Biochemist: The target is a phage protein Gp138 N-terminal domain-containing protein from Eubacteriales: MRTVGERIGSEFELYQRLTNKVSNDIRVAVPGIIQSFDAGAQTATVQPAIREKIVDPAGNVSDVALPLLLDVPVVFPKAGGFAITFPVKKGDECLVVFGDMCIDGWWSAGGIQNQLEKRRHDLSDGFAILGVSNQPNKVQNYNASNLEIRSLSGGQKIELSDNGINLVGNVRVNGVPIHEI

The starting design is a 66-residue minibinder: ESPYRRRRRRRQMQAYAEQLAEEALRGNYSPEQLRALQEHYFPQYSDDEDFEEFLELFREYYRRLQ

A model of the two together, with the target as the first chain:
């Protein structure tokens, strides 16, 4: 018969293994790299950018790429009758955030919908949030004191400050270039 | 399960077979490792027939990359 100490120790180890398994199996978010973009559907194919460690039946550990995420909705800022959209390209970086529940009904029809399947934190229920970058791919030479909407090169931009709005680059109104004032 | 979900799953498995074939250029995957990966990422669709398709796709893509 086990002692009280042995029983308590065994139960603690069981609880810790169960808690670790739940924590490790829940998908929350992962950085991703856009492989292609469907402009009509506003969805992307995304490669998750961090490999997963997998232990095979023989006990060997390997670092394995996650499957490509297909038909991932891309998030554009949109509210109040306005949107900011981007010409999404292969190589653009994102954060994929995984939903709590199956999004298929909502994605198809909008509004309030029932779950079509009882999956949770599933790789099929991600959203791609654009503009997430690593240190090598930071925005270069940006103005940290003023708002900028700009090309990454900085040659074309709208600058907003307390002193006004400054337009830099090749400015057109209804397609007509603006000459020097 | 809807027909759209079945087609999407097959597309995902096909893409993954190609991914693994490309990775195999730098290292090998045994049939047992391929089975484990398919079961891990596609547990609902990993019977023997599904694995045969997955393995054949992997071999086809690997051959094309040679």
């Amino acid at each position: 018969m086990r002692t009280v100490g042995e029983r308590i120790g065994s139960e603690f180890e069981l609880y810790q293994r169960l808690t670790n398994k739940v924590s490790n199996d829940i998908r929350v978010a992962v950085p991703g790299i856009i492989q292609s973009f469907d402009a009509g559907a506003q969805t992307a194919t995304v490669q998750p950018a961090i490999r997963e460690k997998i232990v095979d039946p023989a006990g060997n550990v390997s670092d394995v790429a996650l499957p490509l995420l297909l038909d991932v909705p891309v998030v554009f800022p949109k509210a109040g009758g306005f949107a900011i959209t981007f010409p999404v390209k292969k190589g653009d970086e994102c954060l994929v955030v995984f939903g709590d529940m199956c999004i298929d009904g909502w994605w198809s029809a909008g509004g309030i919908q029932n779950q079509l399947e009882k999956r949770r934190h599933d790789l099929s229920d991600g959203f791609a949030i654009l503009g997430v970058s690593n240190q090598p791919n930071k925005v270069q030479n940006y103005n940290a004191s003023n708002l900028e909407i700009r090309s990454l090169s900085g040659g074309q931009k709208i600058e907003l400050s307390d002193n006004g709005i400054n337009l830099v680059g090749n400015v057109r109104v209804n397609g007509v270039p603006i000459h020097e004032i | 399960e809807s027909p759209y979900r079945r087609r999407r799953r097959r597309r995902q498995m096909q893409a993954y077979a190609e991914q693994l074939a490309e990775e195999a250029l730098r290292g090998n995957y045994s049939p047992e490792q391929l089975r484990a990966l398919q079961e891990h990422y596609f547990p609902q669709y990993s019977d023997d027939e599904d694995f045969e398709e997955f393995l054949e796709l992997f071999r086809e893509y690997y051959r094309r990359l040679q």

How does it sit?

Structural biologist: Its first helix lies along the target's loops, with Arg5 and Arg8 pairing with target Asp104, Arg11 with target Asp71, and Tyr16 and Gln19 hydrogen bonding to the target's backbone. From the second helix, Leu37, His40 and Tyr41 meet a strand surface carrying target Glu52, Ile54 and Val64. All structures and binding outcomes here are computed, not measured.

Biochemist: With that as the template, the first trial mutates the binder to Tyr16Phe + Tyr41Ile. What happens?

Structural biologist: A large predicted loss. Tyr16 bonded to the backbone of target Ala65, while Tyr41 bonded to target Glu52 and lay against Leu66, Pro67 and Leu123. Both hydroxyls and one ring go, and no reliable pose remains. This trial can't divide the blame.

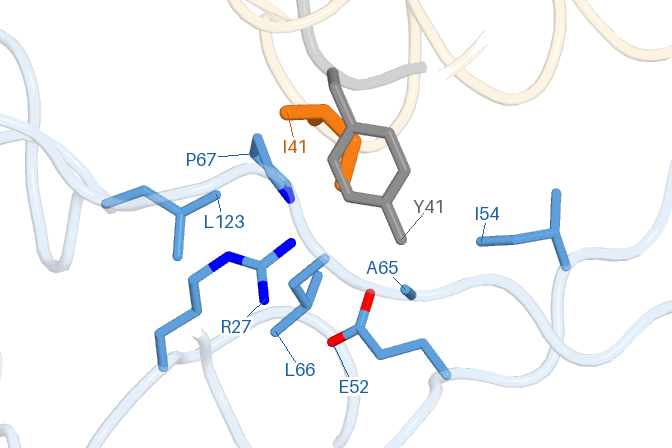
Tyr41Ile near target Glu52, Leu66 and Pro67, with the old side chain gray, the new one orange and target residues blue. The close-ups each come from a single predicted structure, whose polar contacts are dashed; the text follows the consensus of the predictions, so the two can differ.

Biochemist: What about Arg11Lys, in the first helix?

Structural biologist: Predicted binding is essentially unchanged. Lysine still rests on target Leu70 but loses the salt bridge to Asp71, so that bridge appears dispensable. The template stays.

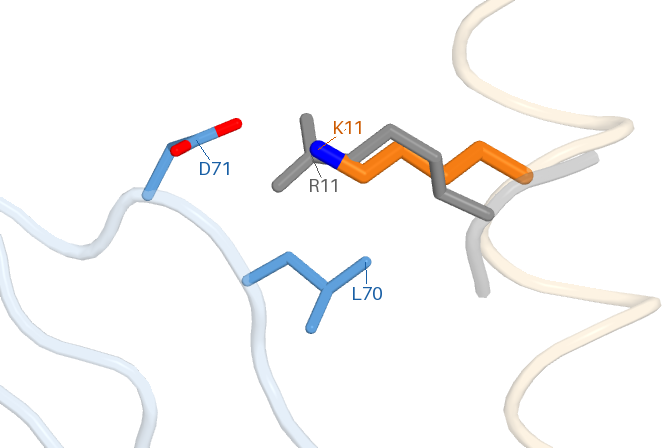
Arg11Lys beside target Leu70 and Asp71.

Biochemist: And Gln19Leu + Ala36Phe, one in each of those helices?

Structural biologist: No real predicted change, so neither is kept. Leucine gives up glutamine's hydrogen bonds to target Gln47 and the backbone of Leu66 and Leu68, touching Ala65 instead. Phenylalanine reaches target Ile54, Asp56 and Pro57, where alanine only grazed Pro57. The new packing may offset the lost bonds.

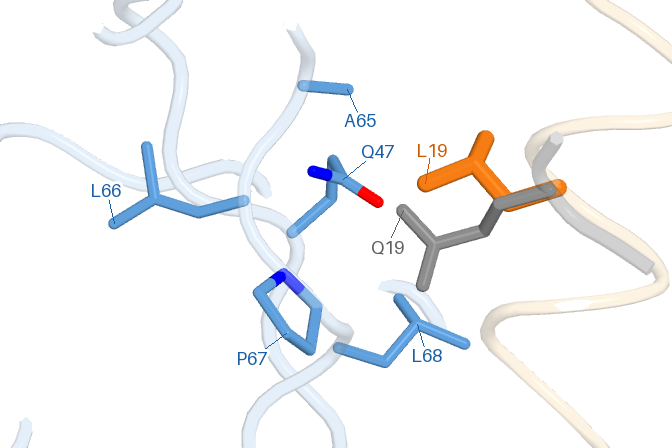
Gln19Leu with target Gln47, Ala65, Leu66 and Leu68.

Biochemist: How does Tyr41Lys fare?

Structural biologist: It is predicted to weaken binding sharply, leaving no dependable pose. Lysine could in principle pair with target Glu52, but a flexible, charged chain is probably a poor substitute for a ring against Leu66 and Pro67.

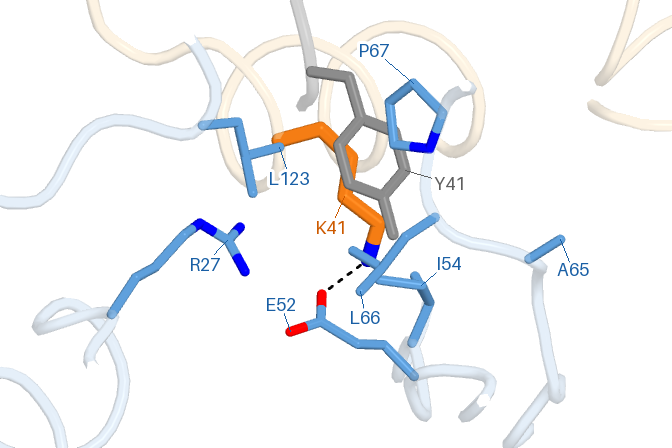
Tyr41Lys among target Glu52, Leu66, Pro67 and Leu123.

Biochemist: Tyr16Ile?

Structural biologist: Another large predicted loss, with no convincing placement. Isoleucine can't hydrogen bond to the backbone of target Ala65, and it lacks the flat face that tyrosine laid on Pro67.

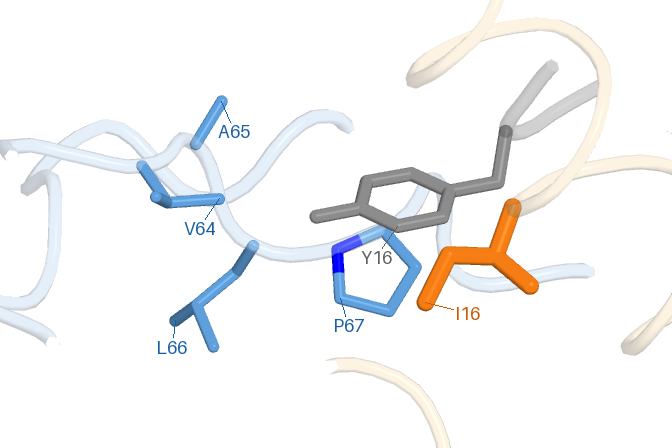
Tyr16Ile near target Ala65 and Pro67.

Biochemist: What does Arg5Glu + Leu37Asn do?

Structural biologist: Predicted binding weakens greatly, and the pose becomes uncertain. Glutamate puts a negative charge where Arg5 paired with target Asp104, and asparagine puts a polar group where Leu37 covered target Ile54 and Val64. Either could be responsible.

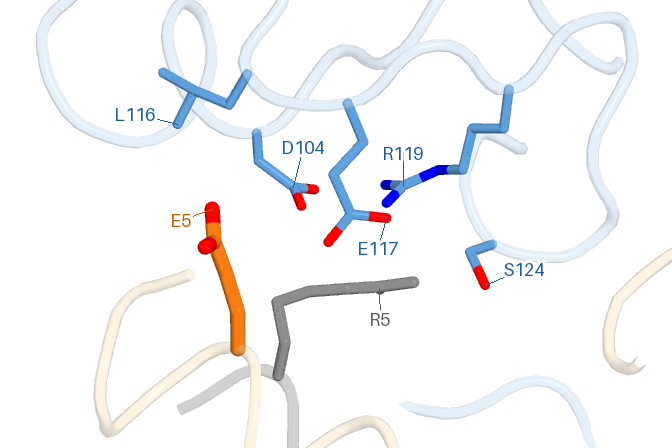
Arg5Glu with target Asp104, Glu117 and Arg119.

Biochemist: Next is Gln33Met + Arg64Gln, in the binder's second and third helices.

Structural biologist: That is a predicted gain, and it becomes the template. Gln33 hardly reached target Asp56, whereas methionine packs against both it and Ile54. The binder's residue 64 makes no lasting contact either way. Methionine's added nonpolar packing is the likelier cause, though the mutations aren't tested separately.

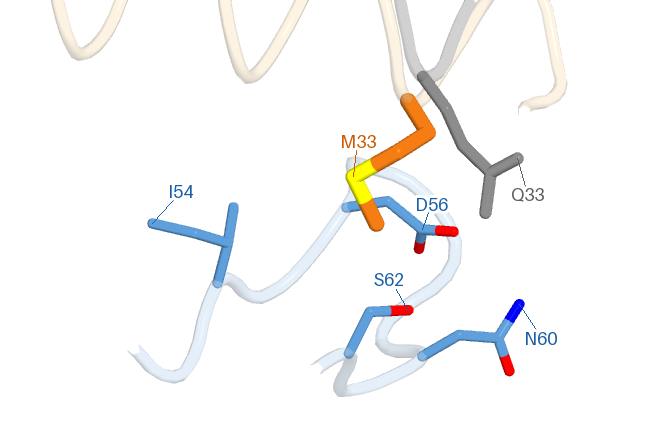
Gln33Met beside target Ile54 and Asp56.

Biochemist: On that template, Gln19Lys + Tyr29Pro?

Structural biologist: The pair is predicted to weaken binding greatly, despite some new polar contacts elsewhere. Lysine loses the bonds to target Gln47, Leu66 and Leu68, and proline, in a binder loop, loses a faint touch on target Val64. The earlier leucine design shed the same bonds at no net cost, so the new charge or a loop reshaped by proline may matter here.

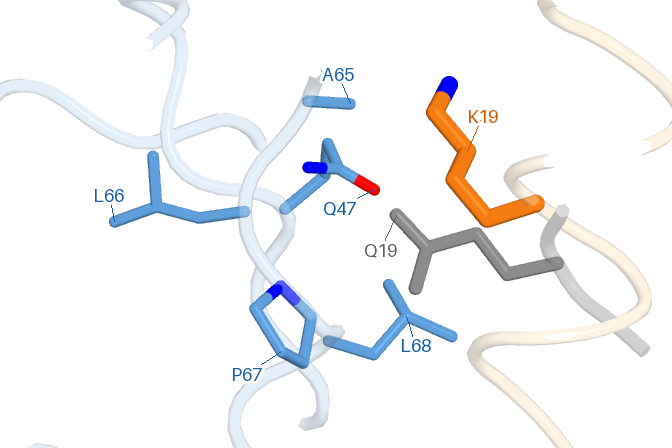
Gln19Lys with target Gln47, Ala65, Leu66 and Leu68.

Biochemist: And Tyr16Val?

Structural biologist: The predicted loss is large, and no trustworthy pose emerges. Like isoleucine, valine branches near the backbone and probably can't replace either the ring on target Pro67 or the hydroxyl at Ala65.

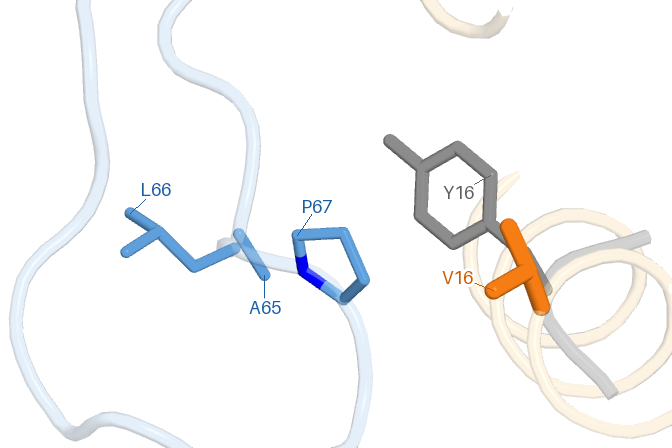
Tyr16Val near target Ala65, Leu66 and Pro67.

Biochemist: What of Tyr16Phe + His40Tyr?

Structural biologist: They are predicted to weaken binding. Phe16 stays on target Pro67 but can't bond to Ala65. Tyr40 keeps histidine's hydrogen bond to target Glu52 and its contact with Ile54, and adds packing on Glu52. Suspicion falls on the missing hydroxyl at 16, though it isn't isolated here.

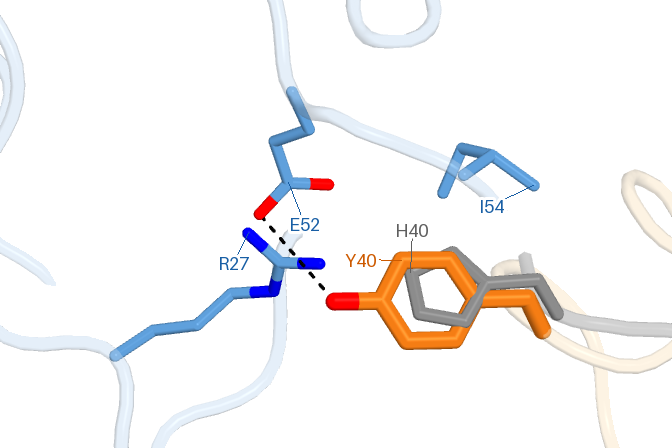
His40Tyr with target Arg27, Glu52 and Ile54.

Biochemist: How about Gln12Met, in the first helix?

Structural biologist: This is predicted to strengthen binding, and it joins the template. Glutamine only brushed target Leu70 and Ser124, while methionine settles against Leu69, Leu70, Leu123 and Ser124. A flexible, nonpolar chain seems well suited to that leucine-rich patch. Nearby, the binder's Arg8 gains a salt bridge to target Asp125, though Arg5 loses one to Glu117.

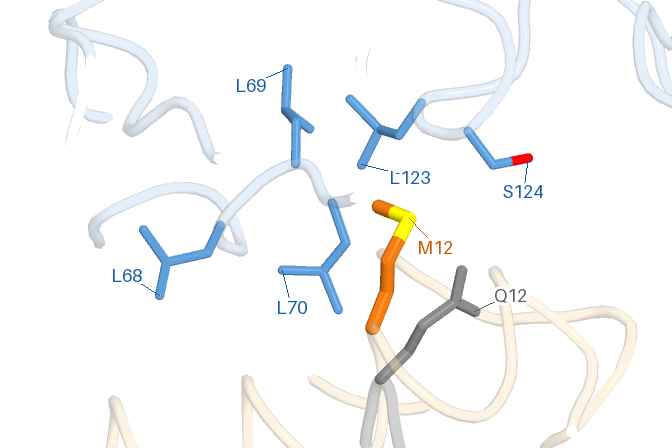
Gln12Met among target Leu69, Leu70, Leu123 and Ser124.

Biochemist: Then Glu1Gln + Tyr41Phe?

Structural biologist: A predicted gain, and both are carried forward. Phe41 loses the hydrogen bond to target Glu52 and the contact with Leu123, but still packs on Glu52, Leu66 and Pro67 and now meets Val64. The ring, then, seems to matter more than its hydroxyl. The binder's first residue has no stable contact, though removing its negative charge could contribute.

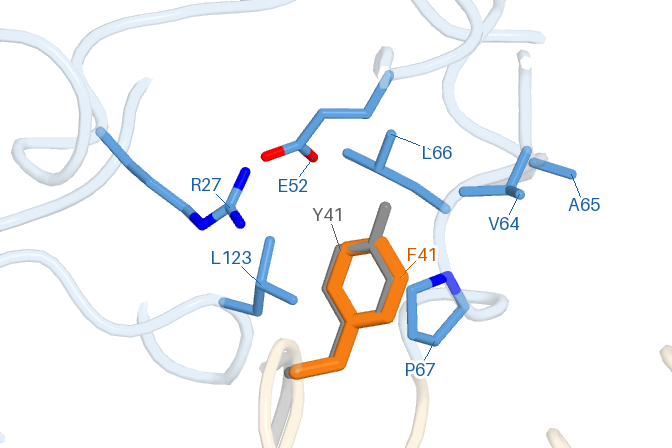
Tyr41Phe among target Glu52, Val64, Leu66 and Pro67.

Biochemist: What about Arg6Lys + Gln14Glu, both in the first helix?

Structural biologist: Predicted binding holds level, and the template stands. Either residue at 6 just skims target Glu117, and position 14 stays off the target, so the interface has little to gain or lose.

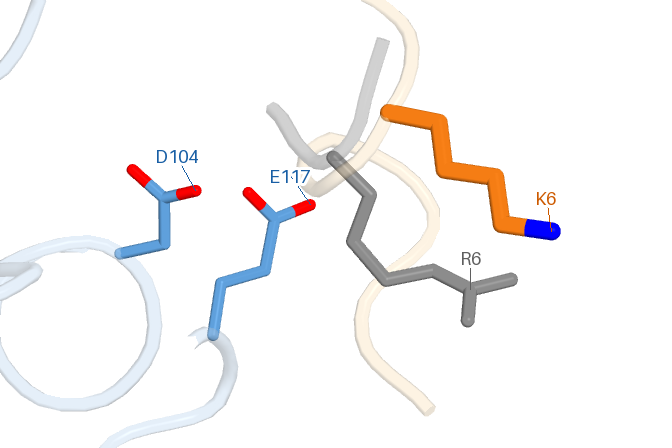
Arg6Lys near target Asp104 and Glu117.

Biochemist: And Glu32Ala + Leu37Ile, in the second helix?

Structural biologist: Together they give a predicted loss. Alanine retains little of glutamate's contact with target Pro57. Isoleucine still covers target Ile54 and Val64, but the binder's His40 stops packing on target Glu52 and Met33 makes new contacts. Isoleucine's different branching may disturb how this helix sits.

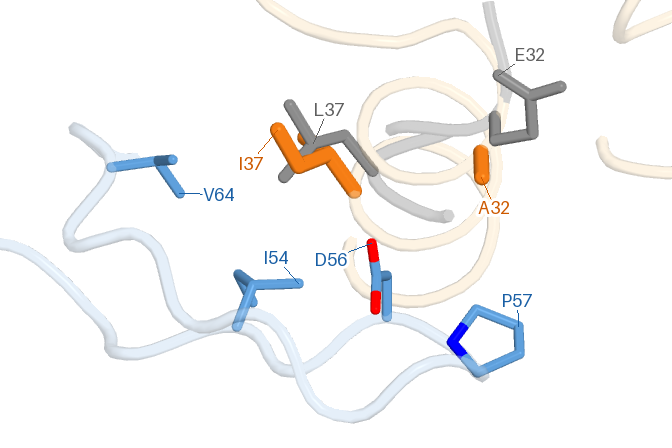
Leu37Ile and Glu32Ala with target Ile54, Asp56, Pro57 and Val64.

Biochemist: What if it's Arg6Lys + Glu32Ala?

Structural biologist: No appreciable change is predicted, and neither is kept. Lys6 sits clear of the target, and this time Ala32 stays against target Pro57. Since alanine is tolerated here, Leu37Ile is the likelier source of the previous loss.

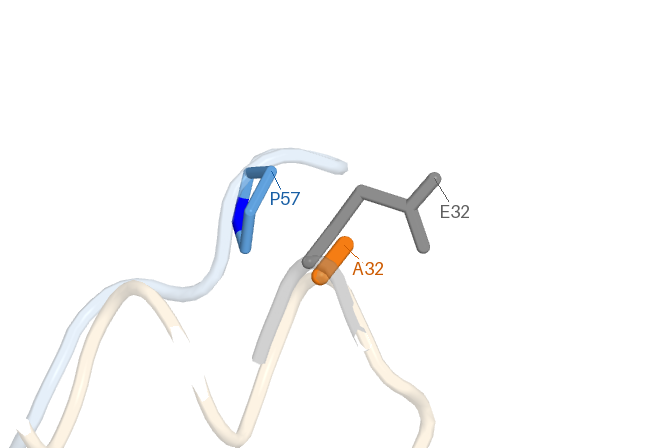
Glu32Ala beside target Pro57.

Biochemist: And Tyr16Phe by itself?

Structural biologist: It is predicted to weaken binding. The ring stays on target Pro67, but the bond to Ala65's backbone and the packing on Leu66 disappear, and the binder's Phe41 slips off target Val64. This isolates the hydroxyl's contribution. The milder loss than with isoleucine or valine suggests the ring helps too.

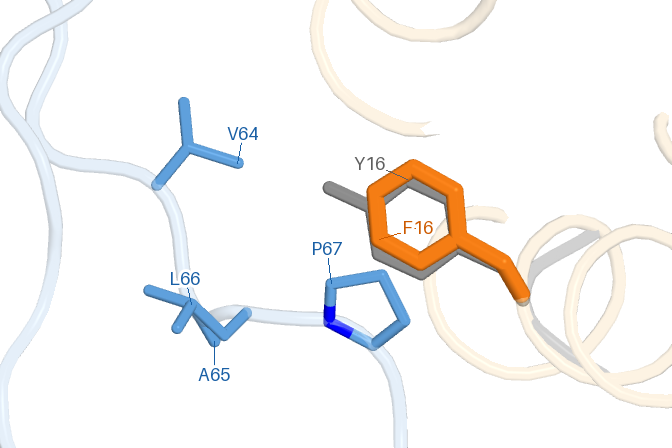
Tyr16Phe with target Val64, Ala65, Leu66 and Pro67.

Biochemist: What happens with Tyr16Phe + Leu37Ile?

Structural biologist: Again a predicted loss. Phe16 lacks the bond to target Ala65, while Ile37 keeps to target Ile54 and Val64. The binder shifts, and its Arg9 loses a salt bridge to target Glu117. Isoleucine evidently doesn't make up for the missing hydroxyl.

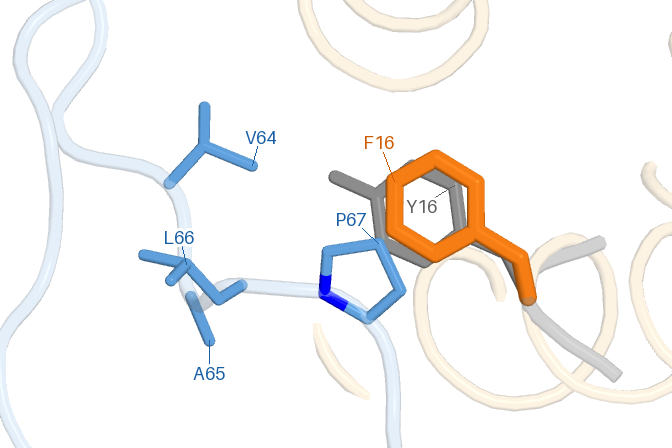
Tyr16Phe near target Ala65, Leu66 and Pro67.

Biochemist: And Tyr4Arg + Arg8Phe, in the first helix?

Structural biologist: These are predicted to weaken binding. Phe8 preserves the packing on target Leu70, Asp71 and Ser124, but forfeits the salt bridges to Asp104 and Asp125 and the bond to Ser124's backbone. Arg4 makes no lasting contact where tyrosine grazed target Asp71. The lost charge pairing at 8 is the probable cause, though it isn't isolated.

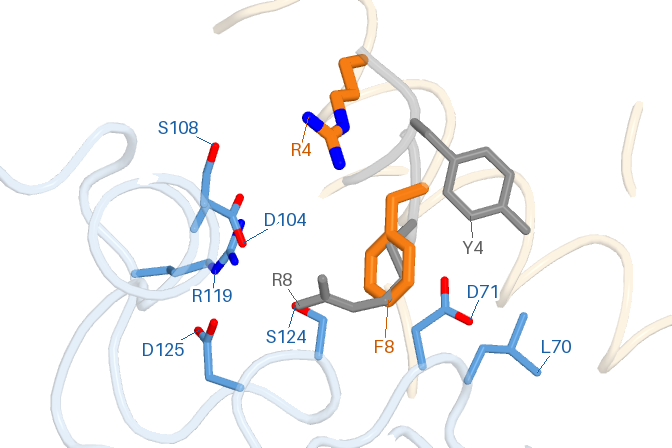
Arg8Phe and Tyr4Arg with target Asp71, Asp104, Ser124 and Asp125.

Biochemist: Which design comes out best overall?

Structural biologist: The one carrying Glu1Gln + Gln12Met + Gln33Met + Tyr41Phe + Arg64Gln, a large predicted gain over the start, with a confidently modelled interface: QSPYRRRRRRRMMQAYAEQLAEEALRGNYSPEMLRALQEHFFPQYSDDEDFEEFLELFREYYRQLQ

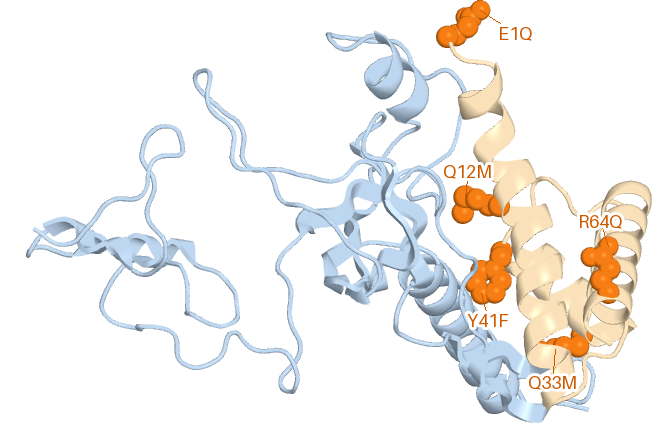
The final complex, with the target pale blue, the binder pale orange and side chains that differ from the start as orange spheres.

Biochemist: So what does this target want from a binder?

Structural biologist: The predictions favor aromatic rings around target Pro67: tyrosine at binder position 16, whose hydroxyl reaches Ala65's backbone, and a ring at 41, where phenylalanine serves well. They favor methionine at 12 against the target's leucine patch and, less certainly, methionine at 33 and leucine at 37 over the surface from target Ile54 to Val64. Arginines at binder positions 5, 8 and 9 match the target's acidic Asp104, Glu117, Asp122 and Asp125, while Gln19 and His40 supply hydrogen bonds. Positions 6, 11, 14 and 32 tolerate the changes tried.

The predictions argue against isoleucine, valine or phenylalanine at 16, and lysine at 41. On the weaker evidence of paired mutations, they also disfavor losing the positive charge at 5 or 8, lysine at 19, proline at 29, asparagine or isoleucine at 37, and isoleucine at 41.